Substitutions in an antibody Fv against a VOC domain-containing protein

The target is a VOC domain-containing protein from Sphingomonadales.

Target sequence: MQVKGISWVGVGTDAFQPTLDFFTTVLGLETKIVDPRGVAMLTVGDGQILELFGPGTGGRALTSPPVIAFEVDDVCAAHAELIAKGVEVIGDIGTWNGFEWLYFRGPDDHIYAVKKTPPPGWEETA

Starting antibody Fv, with heavy chain H: and light chain L:, each numbered sequentially: VH: QVQLKQSGPGLVQPSQSLSITCTVSGFSLTSHRVHWVRQSPGKGLEWLGVIYLDGLTNYNTPFTSRLSINKDNSKSQVFFKMNSLQSNDTAIYYCARRETGLLTGFAYWGQGTLVTVSA VL: DILLTQSPVILSVSPGERVSFSCRASQSLSKNLHWYQQRTNGSPRLLIKYASTLESGIPSRFSGSGSGTDFTLSINSVESEDIADYYCQQNHNGRYTFGAGTKLELK

Here is the predicted structure of the unmutated complex.
Amino acid sequence: MQVKGISWVGVGTDAFQPTLDFFTTVLGLETKIVDPRGVAMLTVGDGQILELFGPGTGGRALTSPPVIAFEVDDVCAAHAELIAKGVEVIGDIGTWNGFEWLYFRGPDDHIYAVKKTPPPGWEETA
Amino acid sequence: QVQLKQSGPGLVQPSQSLSITCTVSGFSLTSHRVHWVRQSPGKGLEWLGVIYLDGLTNYNTPFTSRLSINKDNSKSQVFFKMNSLQSNDTAIYYCARRETGLLTGFAYWGQGTLVTVSA
Amino acid sequence: DILLTQSPVILSVSPGERVSFSCRASQSLSKNLHWYQQRTNGSPRLLIKYASTLESGIPSRFSGSGSGTDFTLSINSVESEDIADYYCQQNHNGRYTFGAGTKLELK
């Protein structure tokens, strides 16, 4: 695989709304998706994403502490390469609205991810 | 100085629950995972599951319905619980820790807890 | 699950002889295979990690080789303290399996 950069950070919190308000009003981040079930995606910098996960969401437990994701062209190929190199992956490849991702554990046992981000405009089909 | 010390031996009646405490020293449960392995005459060495530093768990498929692993980081204790024991669950139960890093084996083992399930 | 087949079941040797233990995997492991010694009434003891890397404190008479599906543990001159059971183990994608073991005994 070729890592193209860091494209995503996942942040799990029990204080969903106060934390979302902090990111938007104090840090000035723009929301792209807000799901009333407790998930929000915010844009950072040059199209990178901060995703916030509240209680009861699938990402909450996986993203505490926060998780960085490395952008790759092909998550399926990255998955096979990680397995061949003895890396422990978590679950299956996730997909949503053109996004693909895979969580894995590093040598420090912390959780990391590889991700493929769809072309700009993905938020209009969400 | 890494040590894993297990609670003592147990006699368990059929259908009852097994509980074992693994008390660790020389490392933190916030930085290392802990594994459980058993050894029986019928199946030899058998991996049961793991609790990760973050408290997530992964259990071997045959045990997912009756195995529960928890921990208390501040007490340096890992708690193993298995329900609905039968005679073929008679085994020596170990907690174990691998070395830090990828592609490593279990370098540290508890002393083992002999569990006998009466017929 | 990945199956590990160890052979033979029992090895009987005289002191000073060279001995080899075989472990075969049902699918390629690259080098993700480890070897353990277990003496009577003892916990397993890690000997070799990553197919060929000697664990700290293990005597140099022990060695490991192989990759893919075929792996070998060797003792180049058996000593009486080496009488034990020997196991291979793999950890593909956070799942662990062990071989059934090979018993080493003296003639």

The structures and the verdicts below were all computed; no affinity was measured, so each comparison reports a predicted interface score.

The first candidate carried four heavy-chain substitutions: H:R33Y in CDR-H1, H:Y52W in CDR-H2, and H:G101R and H:L103Y in CDR-H3. In the baseline, H:Arg33 formed salt bridges with target Glu88 and Asp109, though it also sat near the like-charged target Arg105. H:Tyr52 hydrogen-bonded to Glu88 and packed against Arg105, H:Gly101 shared a backbone-to-backbone hydrogen bond with target Pro107, and H:Leu103 packed on target Gly86. The candidate was far inferior by the score, and the baseline stayed. The model no longer settled on a reliable binding arrangement. Losing the positive charge that faced two acidic residues may have contributed, but the four changes cannot be separated.

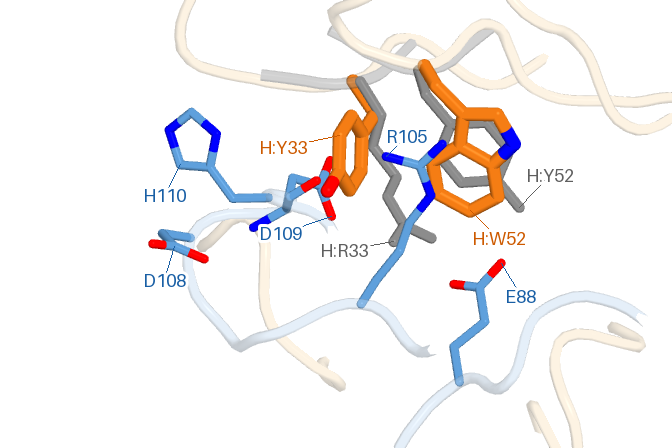
H:R33Y and H:Y52W laid onto the baseline pose, with the old side chains gray, the new ones orange, and target residues Glu88, Arg105, Asp108, Asp109 and His110 blue. In every panel, a dashed line is a polar contact in that particular model; a bond that most other predictions lack is treated as absent in the text.

The next candidate made one substitution in CDR-H2, H:D54E. H:Asp54 formed a salt bridge with target Arg105. The change was predicted to leave binding about the same, so the baseline was kept. H:Glu54 held the same salt bridge, and neighboring H:Leu56 now packed on target Ala61. Both side chains are acidic, which probably explains why the extra length mattered little.

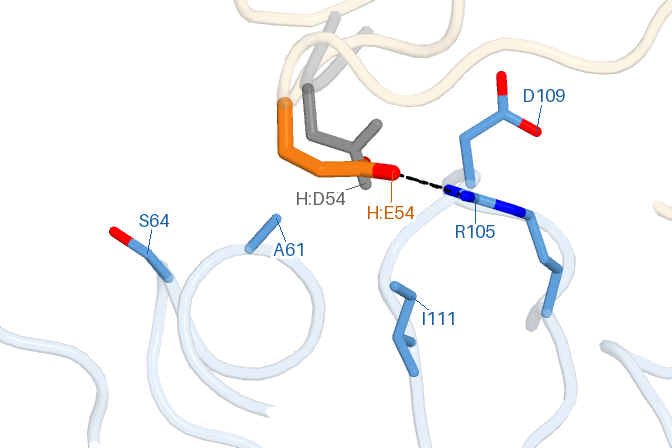
H:D54E, with target residues Ala61, Ser64, Arg105, Asp109 and Ile111.

H:Y52E then replaced the CDR-H2 tyrosine that hydrogen-bonded to target Glu88 and packed on Arg105. It was predicted to impair binding severely, and the baseline did not change. No dependable pose emerged for H:Glu52. A likely reason is that the substitution placed a second negative charge near Glu88 while removing an aromatic ring.

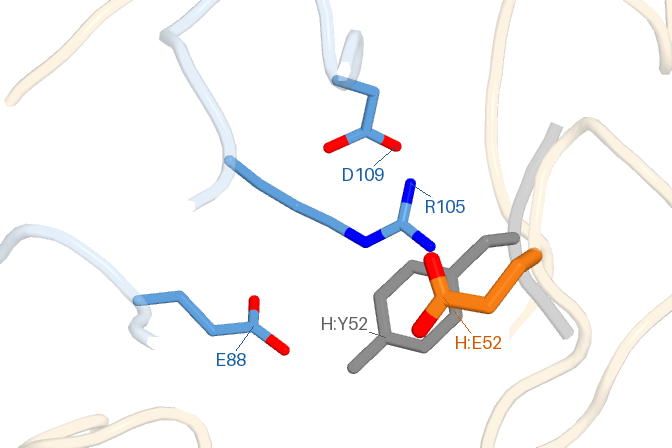
H:Y52E laid onto the baseline pose, with target residues Glu88, Arg105 and Asp109.

Another CDR-H2 candidate was H:L56D. H:Leu56 made only light contact with target Ala61, Leu62, Arg105 and Ile111. The substitution was far inferior by the score and was not carried forward. The predicted complex lost its confident arrangement. Although Arg105 is nearby, a charged side chain probably suits the mostly nonpolar surroundings poorly.

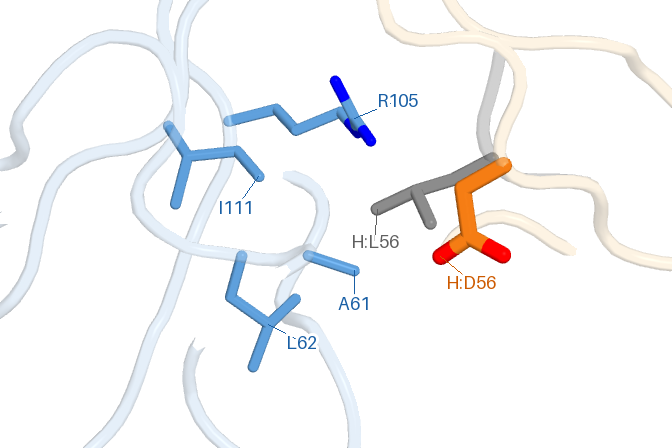
H:L56D laid onto the baseline pose, with target residues Ala61, Leu62, Arg105 and Ile111.

On the light chain, L:S30F changed a CDR-L1 serine that lightly touched target Ala84. By the score the candidate was level with the baseline, which remained in place. L:Phe30 touched Ala84 just as lightly, so the larger aromatic side chain apparently found little extra surface to cover.

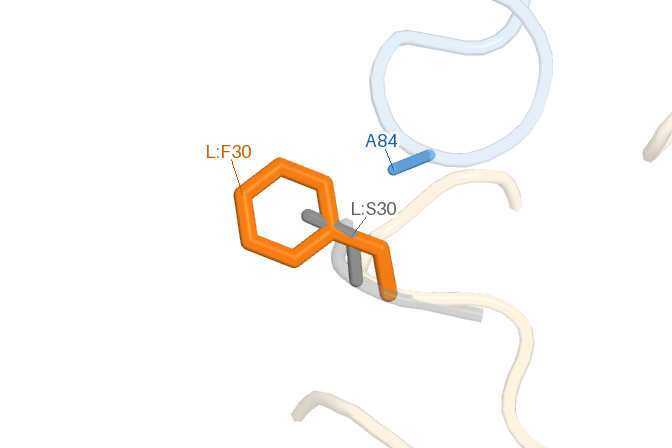
L:S30F, with target residue Ala84.

H:R33K tested the CDR-H1 position alone. H:Arg33 bridged target Glu88 and Asp109, packed on Asp109, and lay close to Arg105. Predicted binding was essentially unchanged, and the baseline was retained. H:Lys33 kept the salt bridges to both acidic residues and the packing on Asp109. The shared positive charge is the probable reason the exchange was tolerated.

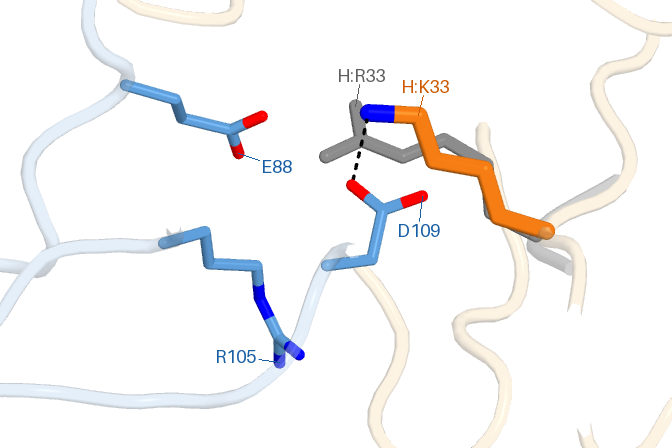
H:R33K, with target residues Glu88, Arg105 and Asp109.

H:L56Y returned to the CDR-H2 leucine with its light contacts to target Ala61, Leu62, Arg105 and Ile111. This candidate was predicted to weaken binding greatly, leaving the baseline as it was. Again the model gave no trustworthy pose. Tyrosine is larger than leucine and carries a polar hydroxyl, so size, polarity or both may have been unwelcome here.

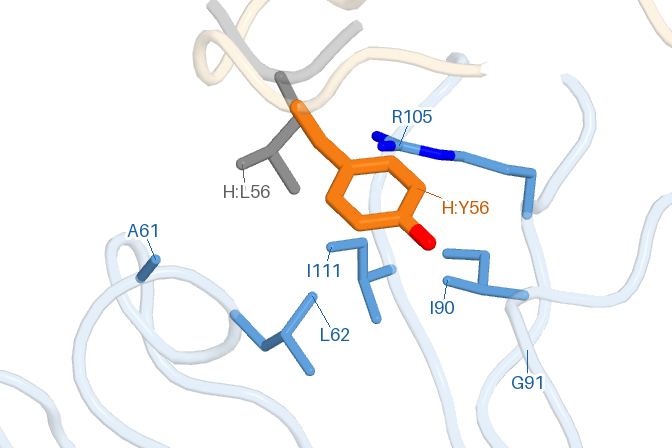
H:L56Y, with target residues Ala61, Leu62, Ile90, Gly91, Arg105 and Ile111.

L:N93D altered a CDR-L3 asparagine that packed on target Ile83 and used its side chain to hydrogen-bond to the backbone of Val89. The score barely separated the candidate from the baseline, and the baseline stood. L:Asp93 had no lasting contact with the target. The lost contacts would suggest a penalty, so they do not explain the neutral result.

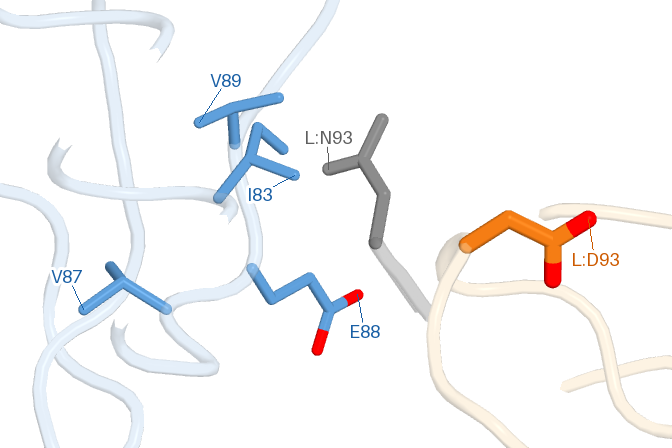
L:N93D, with target residues Ile83, Val87, Glu88 and Val89.

L:S30K placed a long, positively charged side chain at the CDR-L1 position beside target Ala84. It was predicted to bind about as well as the baseline, which was kept. L:Lys30 made the same slight contact that L:Ser30 had. Ala84 offers no charge to pair with, which fits the lack of effect.

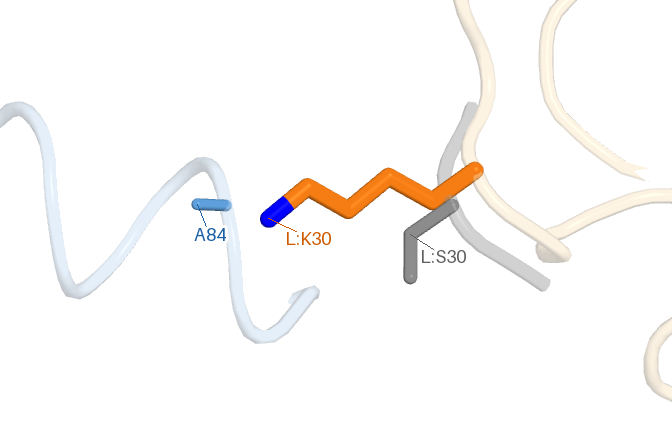
L:S30K, with target residue Ala84.

In CDR-H3, H:T100K changed a threonine that brushed target Pro107. The candidate was far superior by the score and became the new baseline. Yet H:Lys100 touched Pro107 as lightly as the threonine had, and no other contact changed. The listed contacts leave this large predicted gain unexplained.

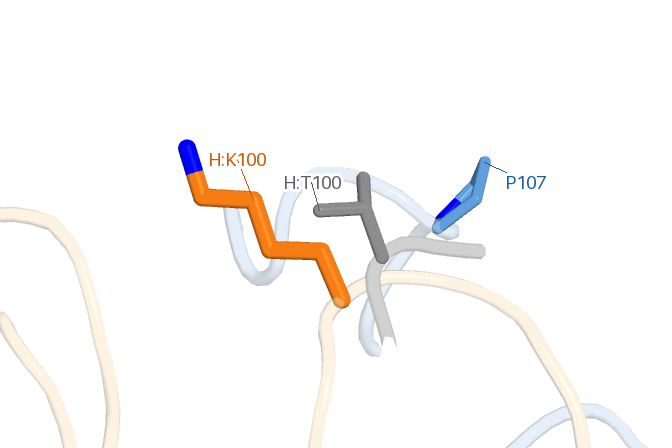
H:T100K, with target residue Pro107.

Starting from that baseline, a candidate combined H:Y52W and H:D54E in CDR-H2 with H:K100Y and H:G101T in CDR-H3. H:Tyr52 hydrogen-bonded to target Glu88 and packed on Glu88 and Arg105; H:Asp54 bridged Arg105; H:Lys100 grazed Pro107; and H:Gly101 shared its backbone hydrogen bond with Pro107. Together the substitutions were predicted to weaken binding greatly, and the baseline held. No confident pose was recovered. H:D54E had been neutral alone in the earlier background, so suspicion falls more on the other three, but nothing here isolates them.

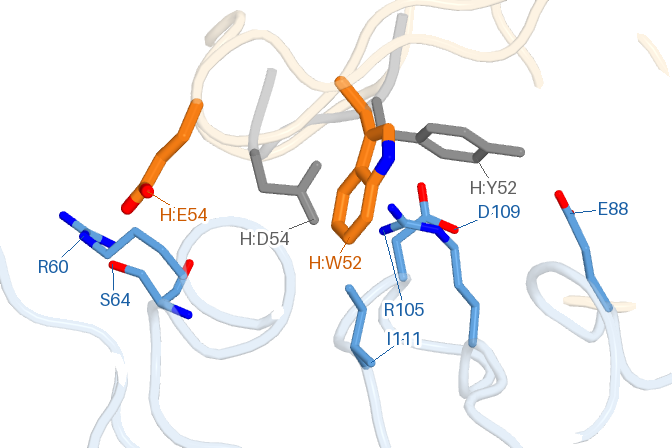
H:Y52W and H:D54E laid onto the baseline pose, with target residues Arg60, Ser64, Glu88, Arg105, Asp109 and Ile111.

H:L103N exchanged a nonpolar CDR-H3 residue, packed on target Gly86, for a polar one. It was predicted to improve binding plainly and became the new baseline. The H:Asn103 side chain hydrogen-bonded to the backbone of Gly86. L:His92 moved its packing from Ile83 to Gly86 and gained a side-chain hydrogen bond to the backbone of Ile83, while H:Leu102 lost its packing on Val87 and L:Asn93 its hydrogen bond to Val89. The new polar contacts probably outweighed these losses.

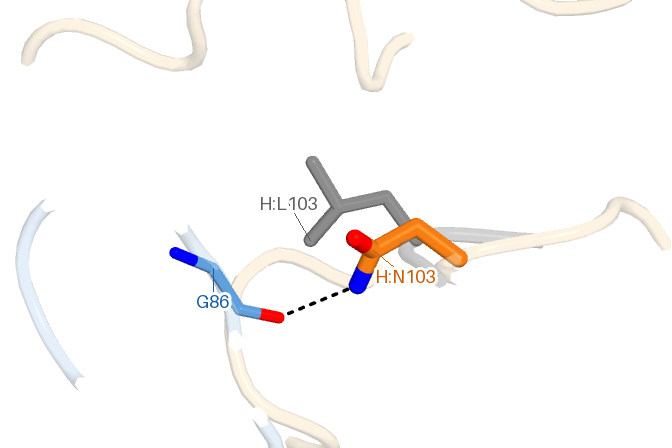
H:L103N, with target residue Gly86.

H:L53T addressed a CDR-H2 leucine packed on target Asp109. The candidate and the baseline were nearly equal by the score, so the baseline was not replaced. H:Thr53 still packed on Asp109 and also hydrogen-bonded to it through both backbone and side chain. Threonine's polarity suits an acidic neighbor, but the added bonds brought no clear predicted benefit.

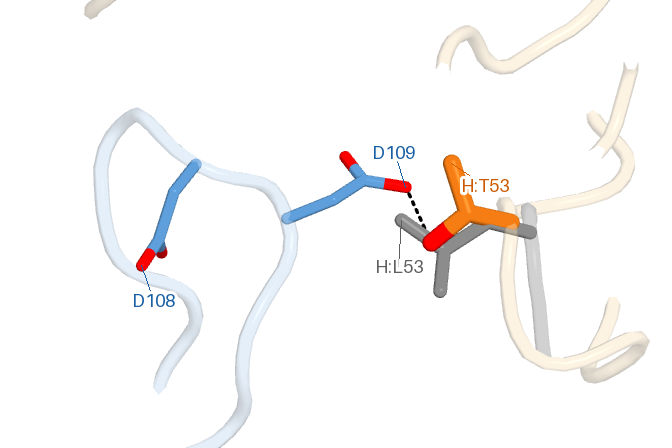
H:L53T, with target residues Asp108 and Asp109.

H:G101S added a small side chain to the CDR-H3 glycine whose backbone hydrogen-bonded to that of target Pro107. Predicted binding fell sharply, and the substitution was dropped. H:Ser101 only grazed Pro107, the bond from H:Asn103 to Gly86 disappeared, and L:His92 shifted its packing from Gly86 back to Ile83. Even a small side chain may be too much at this close backbone contact.

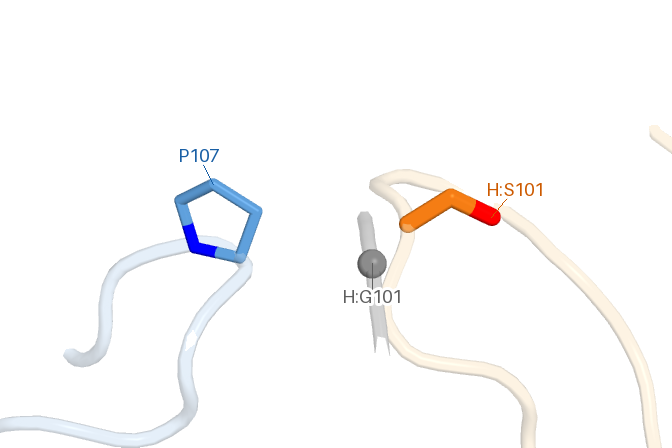
H:G101S, with target residue Pro107.

H:G101I put a bulky, branched side chain at the same glycine, again in place of the residue sharing a backbone hydrogen bond with target Pro107. It was far inferior by the score, and the baseline was unchanged. The model found no reliable pose, which is consistent with added bulk being poorly accommodated.

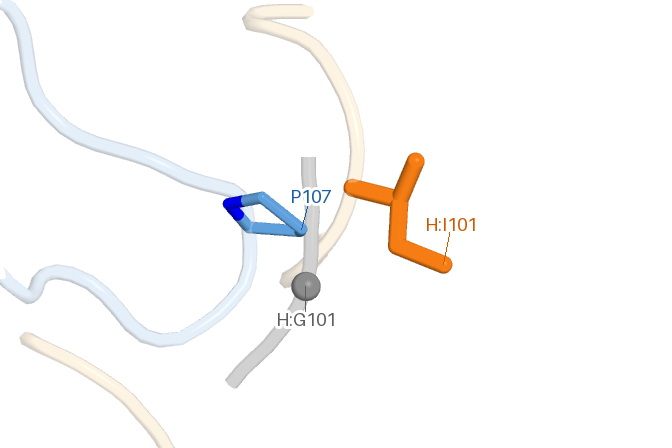
H:G101I, with target residue Pro107.

The next candidate joined H:H32Y in CDR-H1, H:L53T in CDR-H2, and H:K100L and H:F106L in CDR-H3. H:His32 and H:Phe106 had no lasting target contact, H:Leu53 packed on target Asp109, and H:Lys100 lightly touched Pro107. The set was predicted to strengthen binding plainly and became the new baseline. H:Thr53 packed on Asp109 and hydrogen-bonded to it through backbone and side chain; H:Leu100 still only brushed Pro107; and H:Tyr32 and H:Leu106 remained without steady contact. Elsewhere, H:Arg33 and H:Tyr52 packed on Asp109, and the L:Asn93 side chain hydrogen-bonded to the backbone of Ile83. Tighter contact around Asp109 may have helped, but H:L53T alone had been neutral, and the credit cannot be divided further.

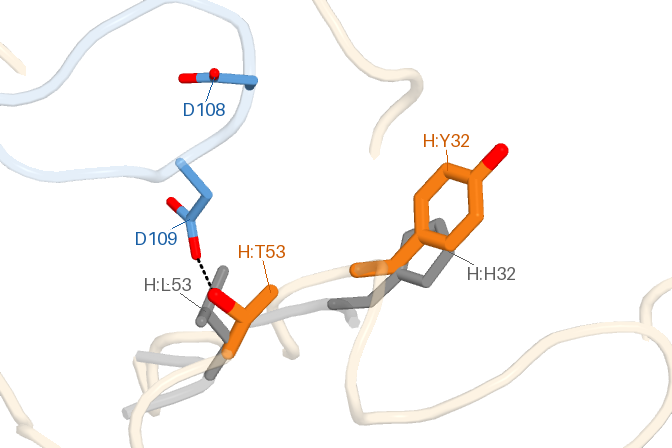
H:L53T and H:H32Y, with target residues Asp108 and Asp109.

That last candidate was the best overall, and it was predicted to be far superior to the starting Fv. It carries H:H32Y, H:L53T, H:T100L, H:L103N and H:F106L.

Best design: VH: QVQLKQSGPGLVQPSQSLSITCTVSGFSLTSYRVHWVRQSPGKGLEWLGVIYTDGLTNYNTPFTSRLSINKDNSKSQVFFKMNSLQSNDTAIYYCARRELGLNTGLAYWGQGTLVTVSA VL: DILLTQSPVILSVSPGERVSFSCRASQSLSKNLHWYQQRTNGSPRLLIKYASTLESGIPSRFSGSGSGTDFTLSINSVESEDIADYYCQQNHNGRYTFGAGTKLELK

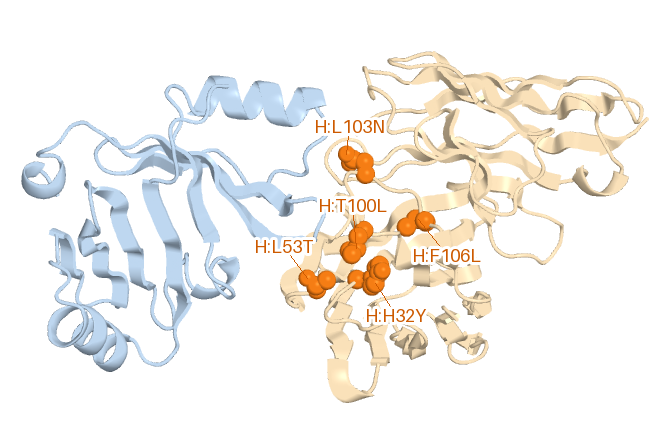
The whole complex, with the target pale blue, the binder pale orange, and the side chains that differ from the start shown as orange spheres.

For this target, the predictions favored a positive charge at H:33 facing Glu88 and Asp109, with arginine and lysine about equal. They favored an acidic residue at H:54 to pair with Arg105, and tyrosine at H:52, where glutamate was strongly disfavored and tryptophan appeared only in failing groups. At H:56, leucine was preferred over aspartate and tyrosine beside Ala61, Leu62 and Ile111. H:101 should stay glycine: serine and isoleucine each failed alone, while arginine and threonine failed in company. Asparagine suited H:103, where it could reach the backbone of Gly86; tyrosine there was tried only within a failing group.

Other positions call for more caution. Threonine at H:53 was acceptable beside Asp109 but not a proven gain by itself. Lysine at H:100 scored far better than threonine, yet leucine was also accepted within a favorable set, so no single chemistry can be prescribed. The effects of H:32 and H:106 remain unseparated. On the light chain, L:His92 and L:Asn93 contributed polar and packing contacts around Ile83 to Val87, although aspartate at L:93 was neutral in the starting background. L:30 offered little leverage with either an aromatic or a charged side chain. Above all, the predictions advise against adding bulk at H:101 or negative charge at H:52 and H:56.